# Reshaping a nanobody interface against an HSP90-like ATPase domain protein

The target is a histidine kinase/HSP90-like ATPase domain-containing protein from Candidatus Gallimonas.

Target sequence, possibly a single domain of the protein: MNALIDLKIPLESDLMTTVRLLTGGVCSLVGLGLEESEDCKVCVTESLLLLKHGGCRAAHLTFVREGGVRVTIEGEEAGGEALSSMEEEISVALLEALVQDLTMQKTDAGVSRICFALPCR

Starting nanobody, numbered sequentially along the chain: EVQLVESGGGLVQPGGSLRLSCAASGFTARIYIMAWFRQAPGKEREGVSGILSGFGRTYYADSVKGRFTISSDNAKNTVYLQMNSLRPEDTAVYYCARLDTLNSEIIVKGGMDYWGKGTLVTVSS

Co-folded model of the target and the binder:
């Protein structure tokens, strides 16, 4: 267990900037380049939106140093409103294009857990 | 200067096909979305389909899945929307749009960075 950052946040739009800044700080700490850091910020934000689409009201985020960064994002407090299927498809496409080792778990309500990695260059 | 130019709209009978084109010029972003939206008379503009640059990943509104196909020709900086099995309810002005600030929530709500002028598609029985 080598988590650099372990946090829980509500899935509210006014916290997205805060999460992006935190992600940028973690990316800098582990030595990611500018391109990989921007990709990481996008993928964290899109993962949070996927969880929100699946009805989660909160998320648990873990960042682990692993030759770069490994990010795990788990949905919590289910019962919110679902997003459109088009928004979900866009989020998945971005994740698939930008990160390595992508895994996603689903419940009946939608995506509940996302994990991915970005390597150092 | 950045530009999006649509073409290919017109009048077609139900069950027919049309192919829309959107030529893009002047853009520099590495990763971006090109998308089609449409607005029927008296309705709000809605997303139809999009494609993630250079990766070939696509998405579709449920109402057009199986009938519409988006594709790109990167050498020509052009995206296409092949519309098959057209129905009267597909009648709308179709807009090409582009987003360089990647955010899926913004895309669905029509918060694109750039818009074309639109091309009219009429499907009449």
């Amino acid at each position: 267990m080598n988590a650099l950052i372990d946090l829980k946040i509500p899935l509210e739009s006014d916290l997205m900037t805060t999460v992006r800044l935190l992600t940028g700080g973690v990316c800098s700490l582990v030595g990611l380049g500018l391109e990989e850091s921007e990709d990481c910020k996008v993928c964290v934000t899109e993962s949070l939106l996927l969880l929100k689409h699946g009805g989660c009201r909160a998320a648990h985020l873990t960042f682990v140093r692993e030759g770069g960064v490994r990010v795990t994002i788990e949905g919590e407090e289910a019962g919110g409103e679902a997003l459109s299927s088009m928004e979900e498809e866009i989020s998945v496409a971005l994740l698939e294009a930008l990160v390595q080792d992508l895994t996603m778990q689903k419940t009946d309500a939608g995506v509940s857990r996302i994990c991915f990695a970005l390597p150092c260059r | 200067e950045v530009q999006l130019v649509e073409s290919g709209g017109g009048l077609v009978q139900p069950g027919g096909s049309l192919r829309l084109s959107c030529a893009a010029s002047g853009f520099t972003a590495r990763i971006y979305i090109m998308a089609w939206f449409r607005q029927a008379p008296g309705k709000e503009r809605e997303g139809v389909s999009g494609i993630l640059s250079g990766f070939g990943r696509t998405y579709y509104a449920d109402s057009v899945k199986g009938r519409f196909t988006i594709s790109s020709d990167n050498a020509k900086n052009t995206v296409y929307l092949q519309m098959n099995s057209l129905r009267p309810e597909d009648t709308a002005v179709y807009y090409c749009a582009r987003l360089d600030t990647l955010n899926s929530e913004i895309i669905v709500k029509g918060g694109m960075d750039y818009w074309g002028k639109g091309t009219l598609v009429t499907v009449s029985s």

Every structure and effect described here comes from computational prediction, not measurement.

## CDR3 and its neighbours

The first mutant carries L102R and I107V, both in the nanobody's CDR3, and is predicted to bind more weakly than the starting design. Originally, L102 rests against target L94 and I107 against target I90, two hydrophobic residues on a helix. Arginine brings a charge to the first contact and valine shortens the second, so either could be responsible. The mutant cannot be placed reliably on the target, leaving its new contacts unknown. The starting design remains the incumbent, the best so far and the base for each new mutant.

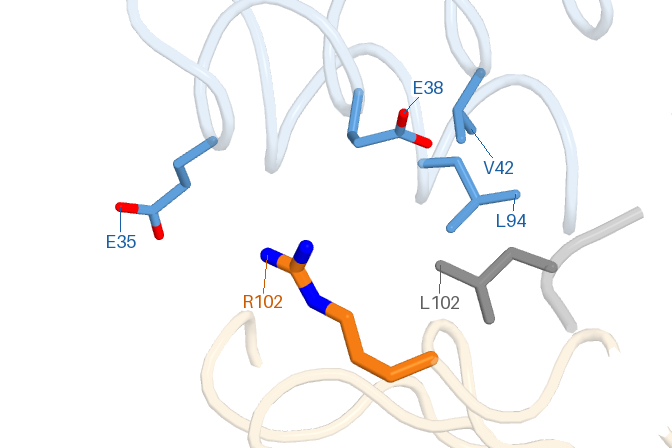
L102R is overlaid on the incumbent's pose, with the old side chain in gray, the new one in orange and target E35, E38, V42 and L94 in blue. In every panel, a dashed line is a polar contact in that particular model; only those that persist from model to model count as bonds in the text.

Pairing E105I with V108H is predicted to diminish binding. In the incumbent, E105 lies against target L49 but near the like charge of target E87, which the nanobody's V108 also touches. Isoleucine should remove that repulsion, yet no dependable complex emerges. Any relief may be outweighed by its branched shape or by the larger, more polar histidine.

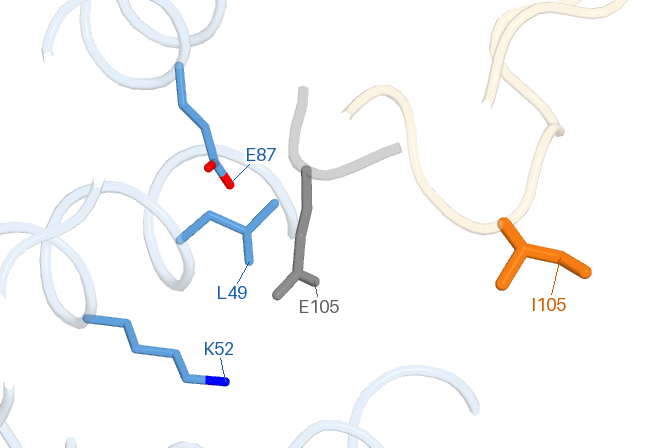
E105I is overlaid on the incumbent's pose near target L49, K52 and E87.

With Y59N in CDR2 and L102Y in CDR3, the nanobody is predicted to bind worse. Its Y59 spreads across target M86, E89 and I90, a surface that a small, polar asparagine probably covers poorly. Tyrosine at 102 may also be too bulky for leucine's place beside target L94. Both explanations are inferences, since the mutant's placement is uncertain.

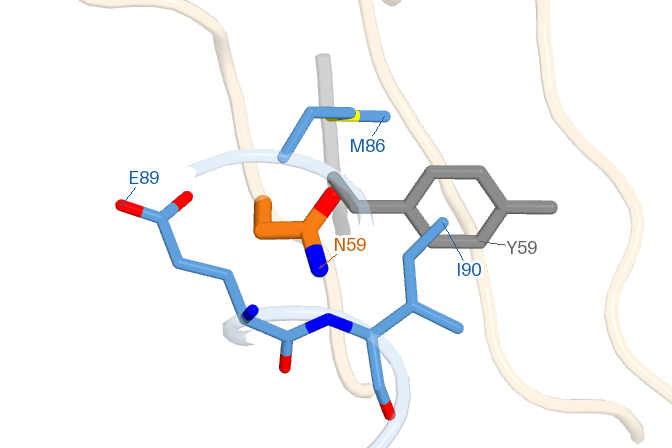
Y59N is shown with target M86, E89 and I90.

The combination of I33D in CDR1 and E105V is predicted to bind more weakly. The nanobody's I33 only grazes target I90, but aspartate could be costly there because a charge resists losing its surrounding water. Valine at 105 removes the charge near target E87 and offers less reach toward target L49. Without a trustworthy arrangement for the mutant, neither mutation can be singled out.

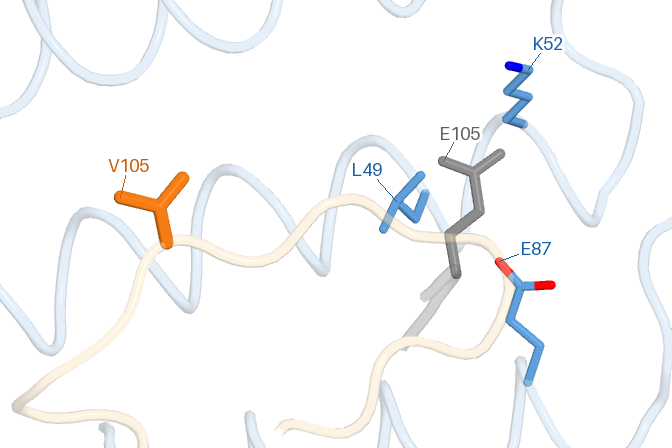
E105V is superimposed on the incumbent's pose beside target L49, K52 and E87.

Together, F55M in CDR2 and S104G in CDR3 are predicted to diminish binding. The incumbent's S104 hydrogen-bonds to target E46 and S91, adds a backbone hydrogen bond to E46, and touches target I90. Glycine has no hydroxyl and makes a loop more flexible, while methionine replaces the rigid ring against target A97 with a mobile chain. This loss of definition might explain why the mutant finds no clear binding position.

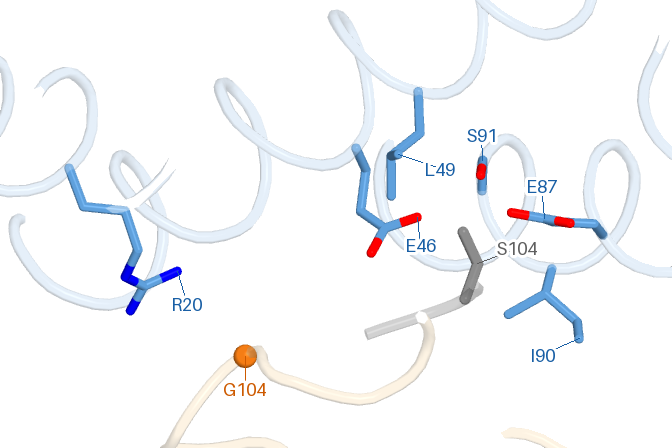
S104G is laid onto the incumbent's pose among target R20, E46, L49, E87, I90 and S91.

## CDR1 and CDR2 along the target helices

A mutant with I31A and F55Y is predicted to bind worse. Before the change, I31 contacts target L98 and F55 contacts the adjacent A97. Alanine gives up most of isoleucine's hydrophobic surface, whereas tyrosine keeps the ring and adds a hydroxyl. Lost packing at 31 is a plausible cause, though the new geometry is too uncertain to confirm it.

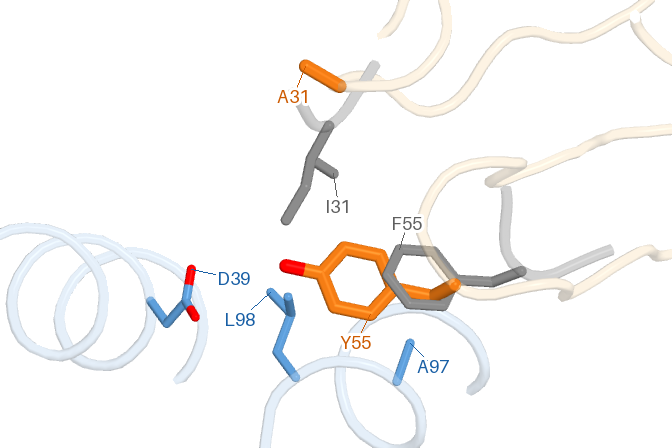
F55Y and I31A appear with target D39, A97 and L98.

Introducing R30Y and S104A gives a nanobody that is predicted to bind more weakly. Its R30 normally forms salt bridges with target E35 and D39, which a neutral tyrosine cannot reproduce. Alanine at 104 lacks the hydroxyl that suits target E46 and S91. Two sets of polar contacts are thus at risk at once, and no reliable complex is obtained.

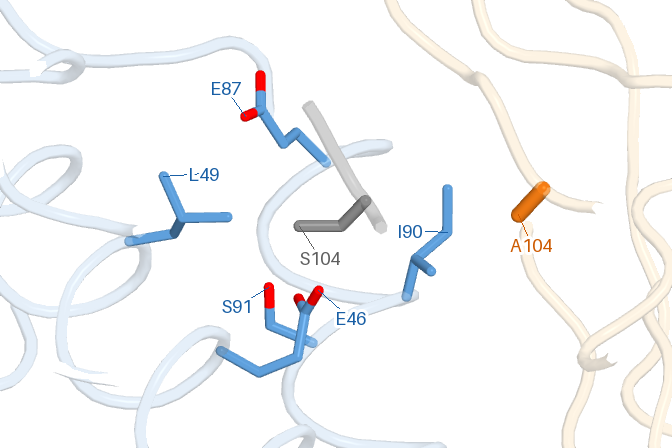
S104A is overlaid on the incumbent's pose with target E46, L49, E87, I90 and S91.

The CDR2 mutations R57Y and Y59S are predicted to diminish binding, so the starting design is still the incumbent. Its R57 lies along target A93 and E96 and forms a salt bridge with the latter. Tyrosine forfeits that charge pairing, and serine at 59 is probably too small to span target M86, E89 and I90. The mutant's own contacts remain unresolved.

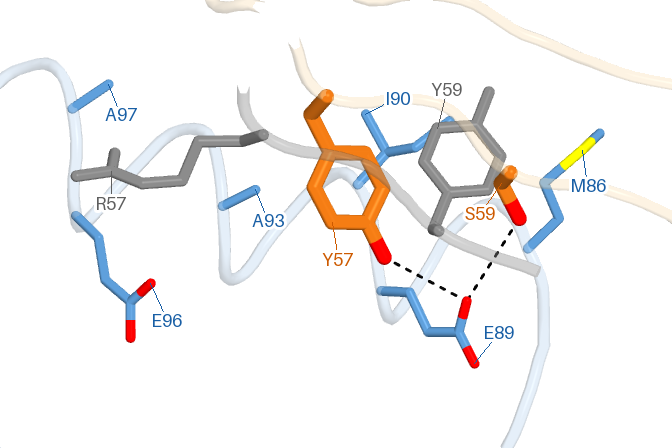
R57Y and Y59S are shown with target M86, E89, I90, A93, E96 and A97.

Combining F55Y with Y59L is predicted to boost binding. Y55 keeps the contact with target A97 and also reaches L98, while L59 covers the same target M86, E89 and I90 as tyrosine did. Unlike asparagine or serine, leucine retains a sizeable hydrophobic surface, which may be what this patch needs.

The nanobody also shifts. Its I33 and T101 gain packing against target I90 and V42, respectively, while L102 leaves target L94 and S104 loses its hydrogen bonds to target E46. Those bonds therefore seem dispensable in this arrangement. Both mutations carry forward into the new incumbent.

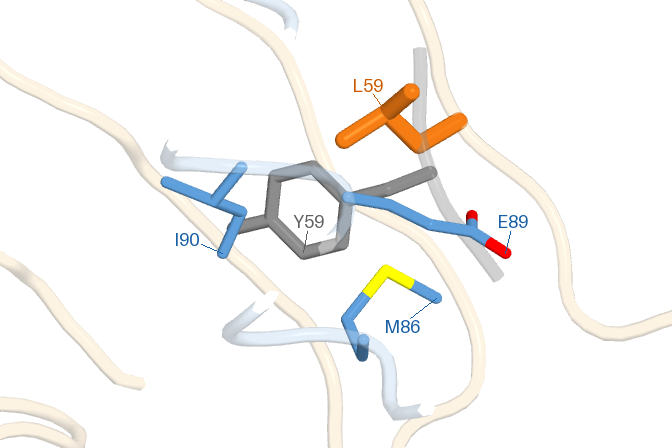
Y59L is shown beside target M86, E89 and I90.

The reversion Y55F is predicted to leave binding about the same. Phenylalanine touches target A97 and L98 just as tyrosine does, and the nanobody's I107 picks up a contact with target L48. The hydroxyl appears to matter little here. Because this mutant differs from the start only by Y59L, it points to that mutation as the source of the preceding gain. The incumbent keeps Y55.

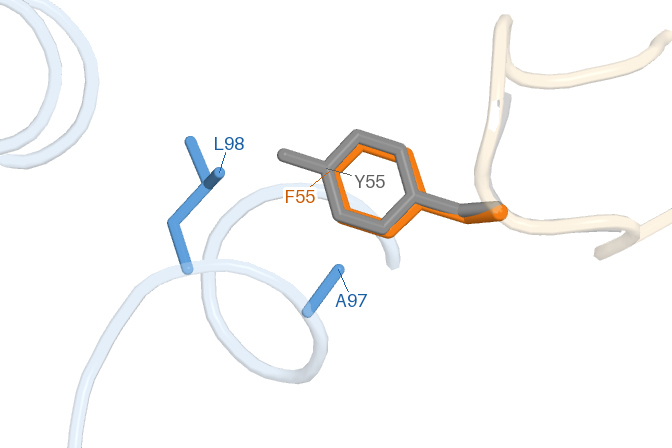
Y55F is shown next to target A97 and L98.

With R30Q and R57Y, the nanobody is predicted to bind far worse. In the current incumbent, R30 forms salt bridges with target E35, E38 and D39, and R57 forms one with target E96. Both replacements are neutral, and the mutant has no convincing placement. Losing positive charge at two acidic sites is a likely explanation, but the pair does not reveal how much each arginine matters.

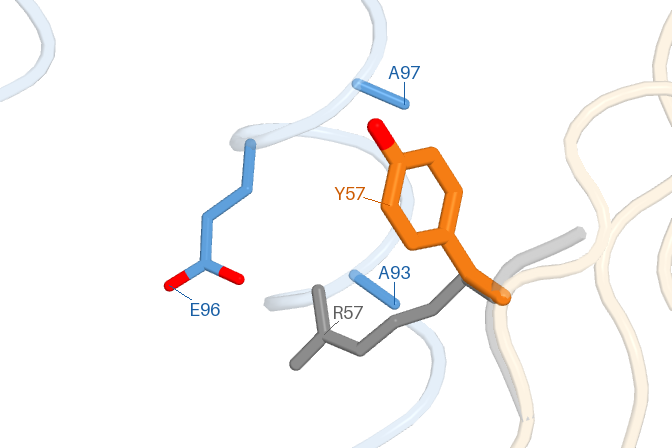
R57Y is superimposed on the incumbent's pose near target A93, E96 and A97.

## Contacts across the three loops

The mutant carrying L59Y and N103S is predicted to bind more tightly. The restored Y59 touches target M86 and I90, whereas leucine also touched E89. In CDR3, N103 only brushed target R20, and S103 is similarly marginal beside target E46 and L94. The nanobody sits differently overall, and these local contacts do not explain the gain. Since leucine looked preferable at 59 earlier, serine may be helping the loop settle, but N103S is not tested alone. This mutant becomes the incumbent, differing from the start by F55Y and N103S.

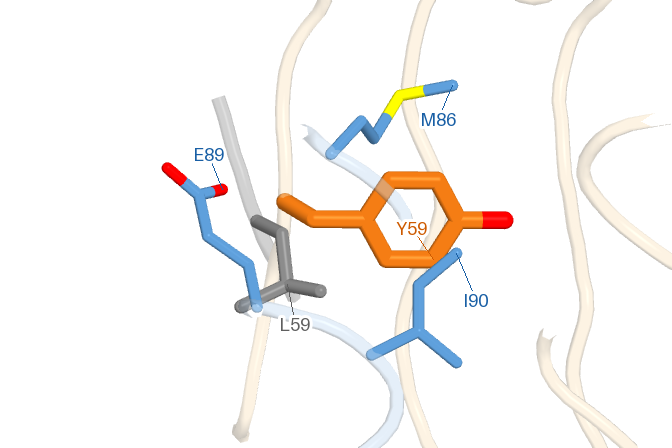
L59Y appears with target M86, E89 and I90.

On its own, T101I is predicted to diminish binding greatly. The incumbent's T101 makes no consistent contact with the target, and the mutant cannot be positioned with confidence, so contacts offer no explanation. Threonine may support the shape of CDR3, or the larger isoleucine may crowd its surroundings. A residue without target contacts is not necessarily free to change.

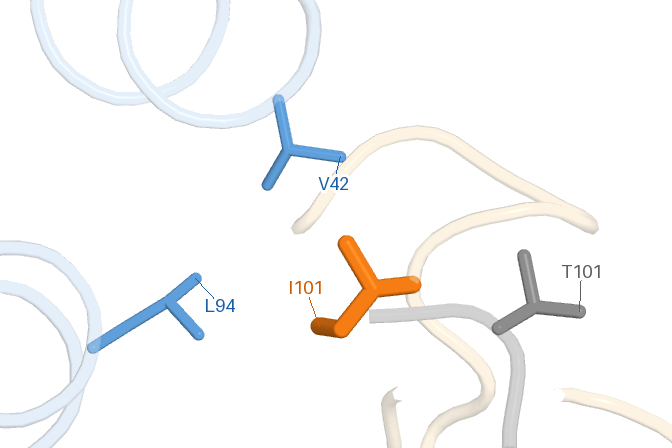
T101I is shown with target V42 and L94.

When R30Y is paired with V108K, the nanobody is predicted to bind far more weakly. Tyrosine again removes the charge behind the salt bridges to target E35 and D39. Lysine could in principle pair with target E87, which V108 touches, but no credible complex supports that idea. Every mutant lacking R30 has fared worse, which suggests that it matters, although each carries a second mutation.

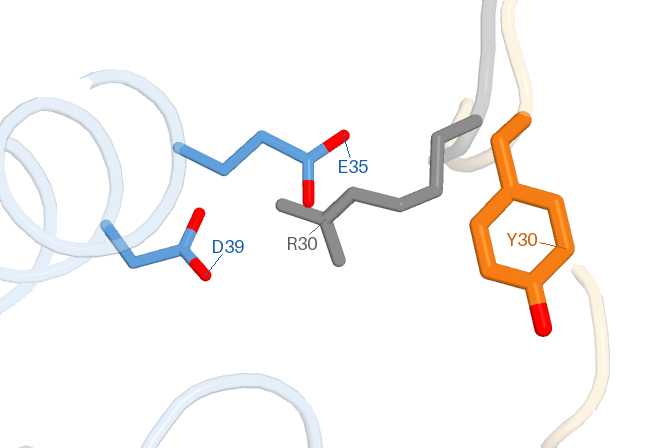
R30Y is laid onto the incumbent's pose beside target E35 and D39.

The single mutation R57H is predicted to boost binding. Histidine gives up the salt bridge to target E96, yet keeps the packing against A93 and E96 and adds target A97. A compact ring may fit this alanine-rich stretch of helix better than a long, flexible arginine. Tyrosine also offers a ring, but it is larger and appears here only alongside other mutations, so its own effect is unknown. H57 is carried forward.

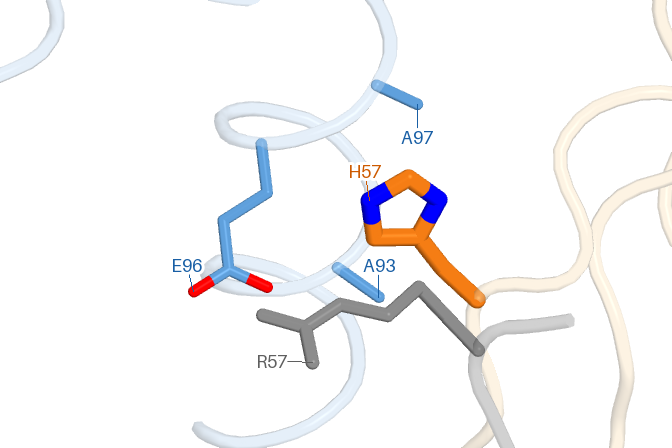
R57H is shown with target A93, E96 and A97.

## The interface as a whole

The best design carries F55Y, R57H and N103S. It is predicted to bind far more tightly than the starting nanobody, and its interface is modelled with confidence.

Final sequence: EVQLVESGGGLVQPGGSLRLSCAASGFTARIYIMAWFRQAPGKEREGVSGILSGYGHTYYADSVKGRFTISSDNAKNTVYLQMNSLRPEDTAVYYCARLDTLSSEIIVKGGMDYWGKGTLVTVSS

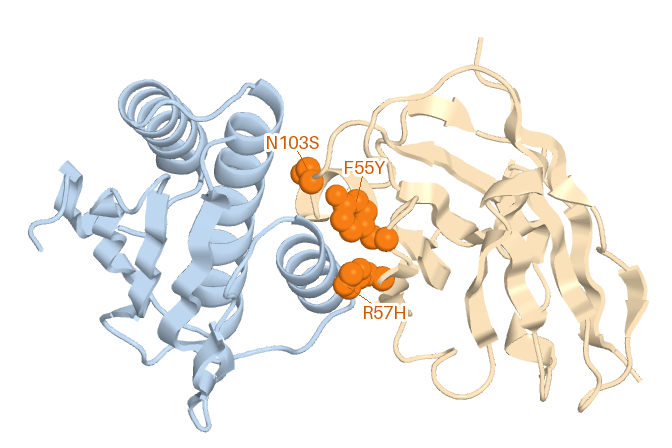
The whole final complex shows the target in pale blue and the nanobody in pale orange, with the side chains from F55Y, R57H and N103S as orange spheres.

The predictions favor a binder that covers the target helix from M86 to L98 with closely fitting side chains. In CDR2, that means leucine at 52, an aromatic ring at 55, histidine at 57 and a substantial residue such as tyrosine or leucine at 59. In CDR3, L102 meets target V42, L94 and L98, I107 meets target I90, and V108 meets target E87. The favored loop also has small polar residues, threonine at 101 and serine at 103.

Around this packing, the predictions favor partners for the target's acidic residues: R30 for target E35 and D39, S104 for target E46, and framework K65 and the Y60 backbone for target E89. They argue most directly against isoleucine at 101. With less certainty, because the mutations come in pairs, they also discourage removing the charge at 30 or the hydroxyl at 104, placing small polar residues at 59, and putting charge or extra bulk at 102.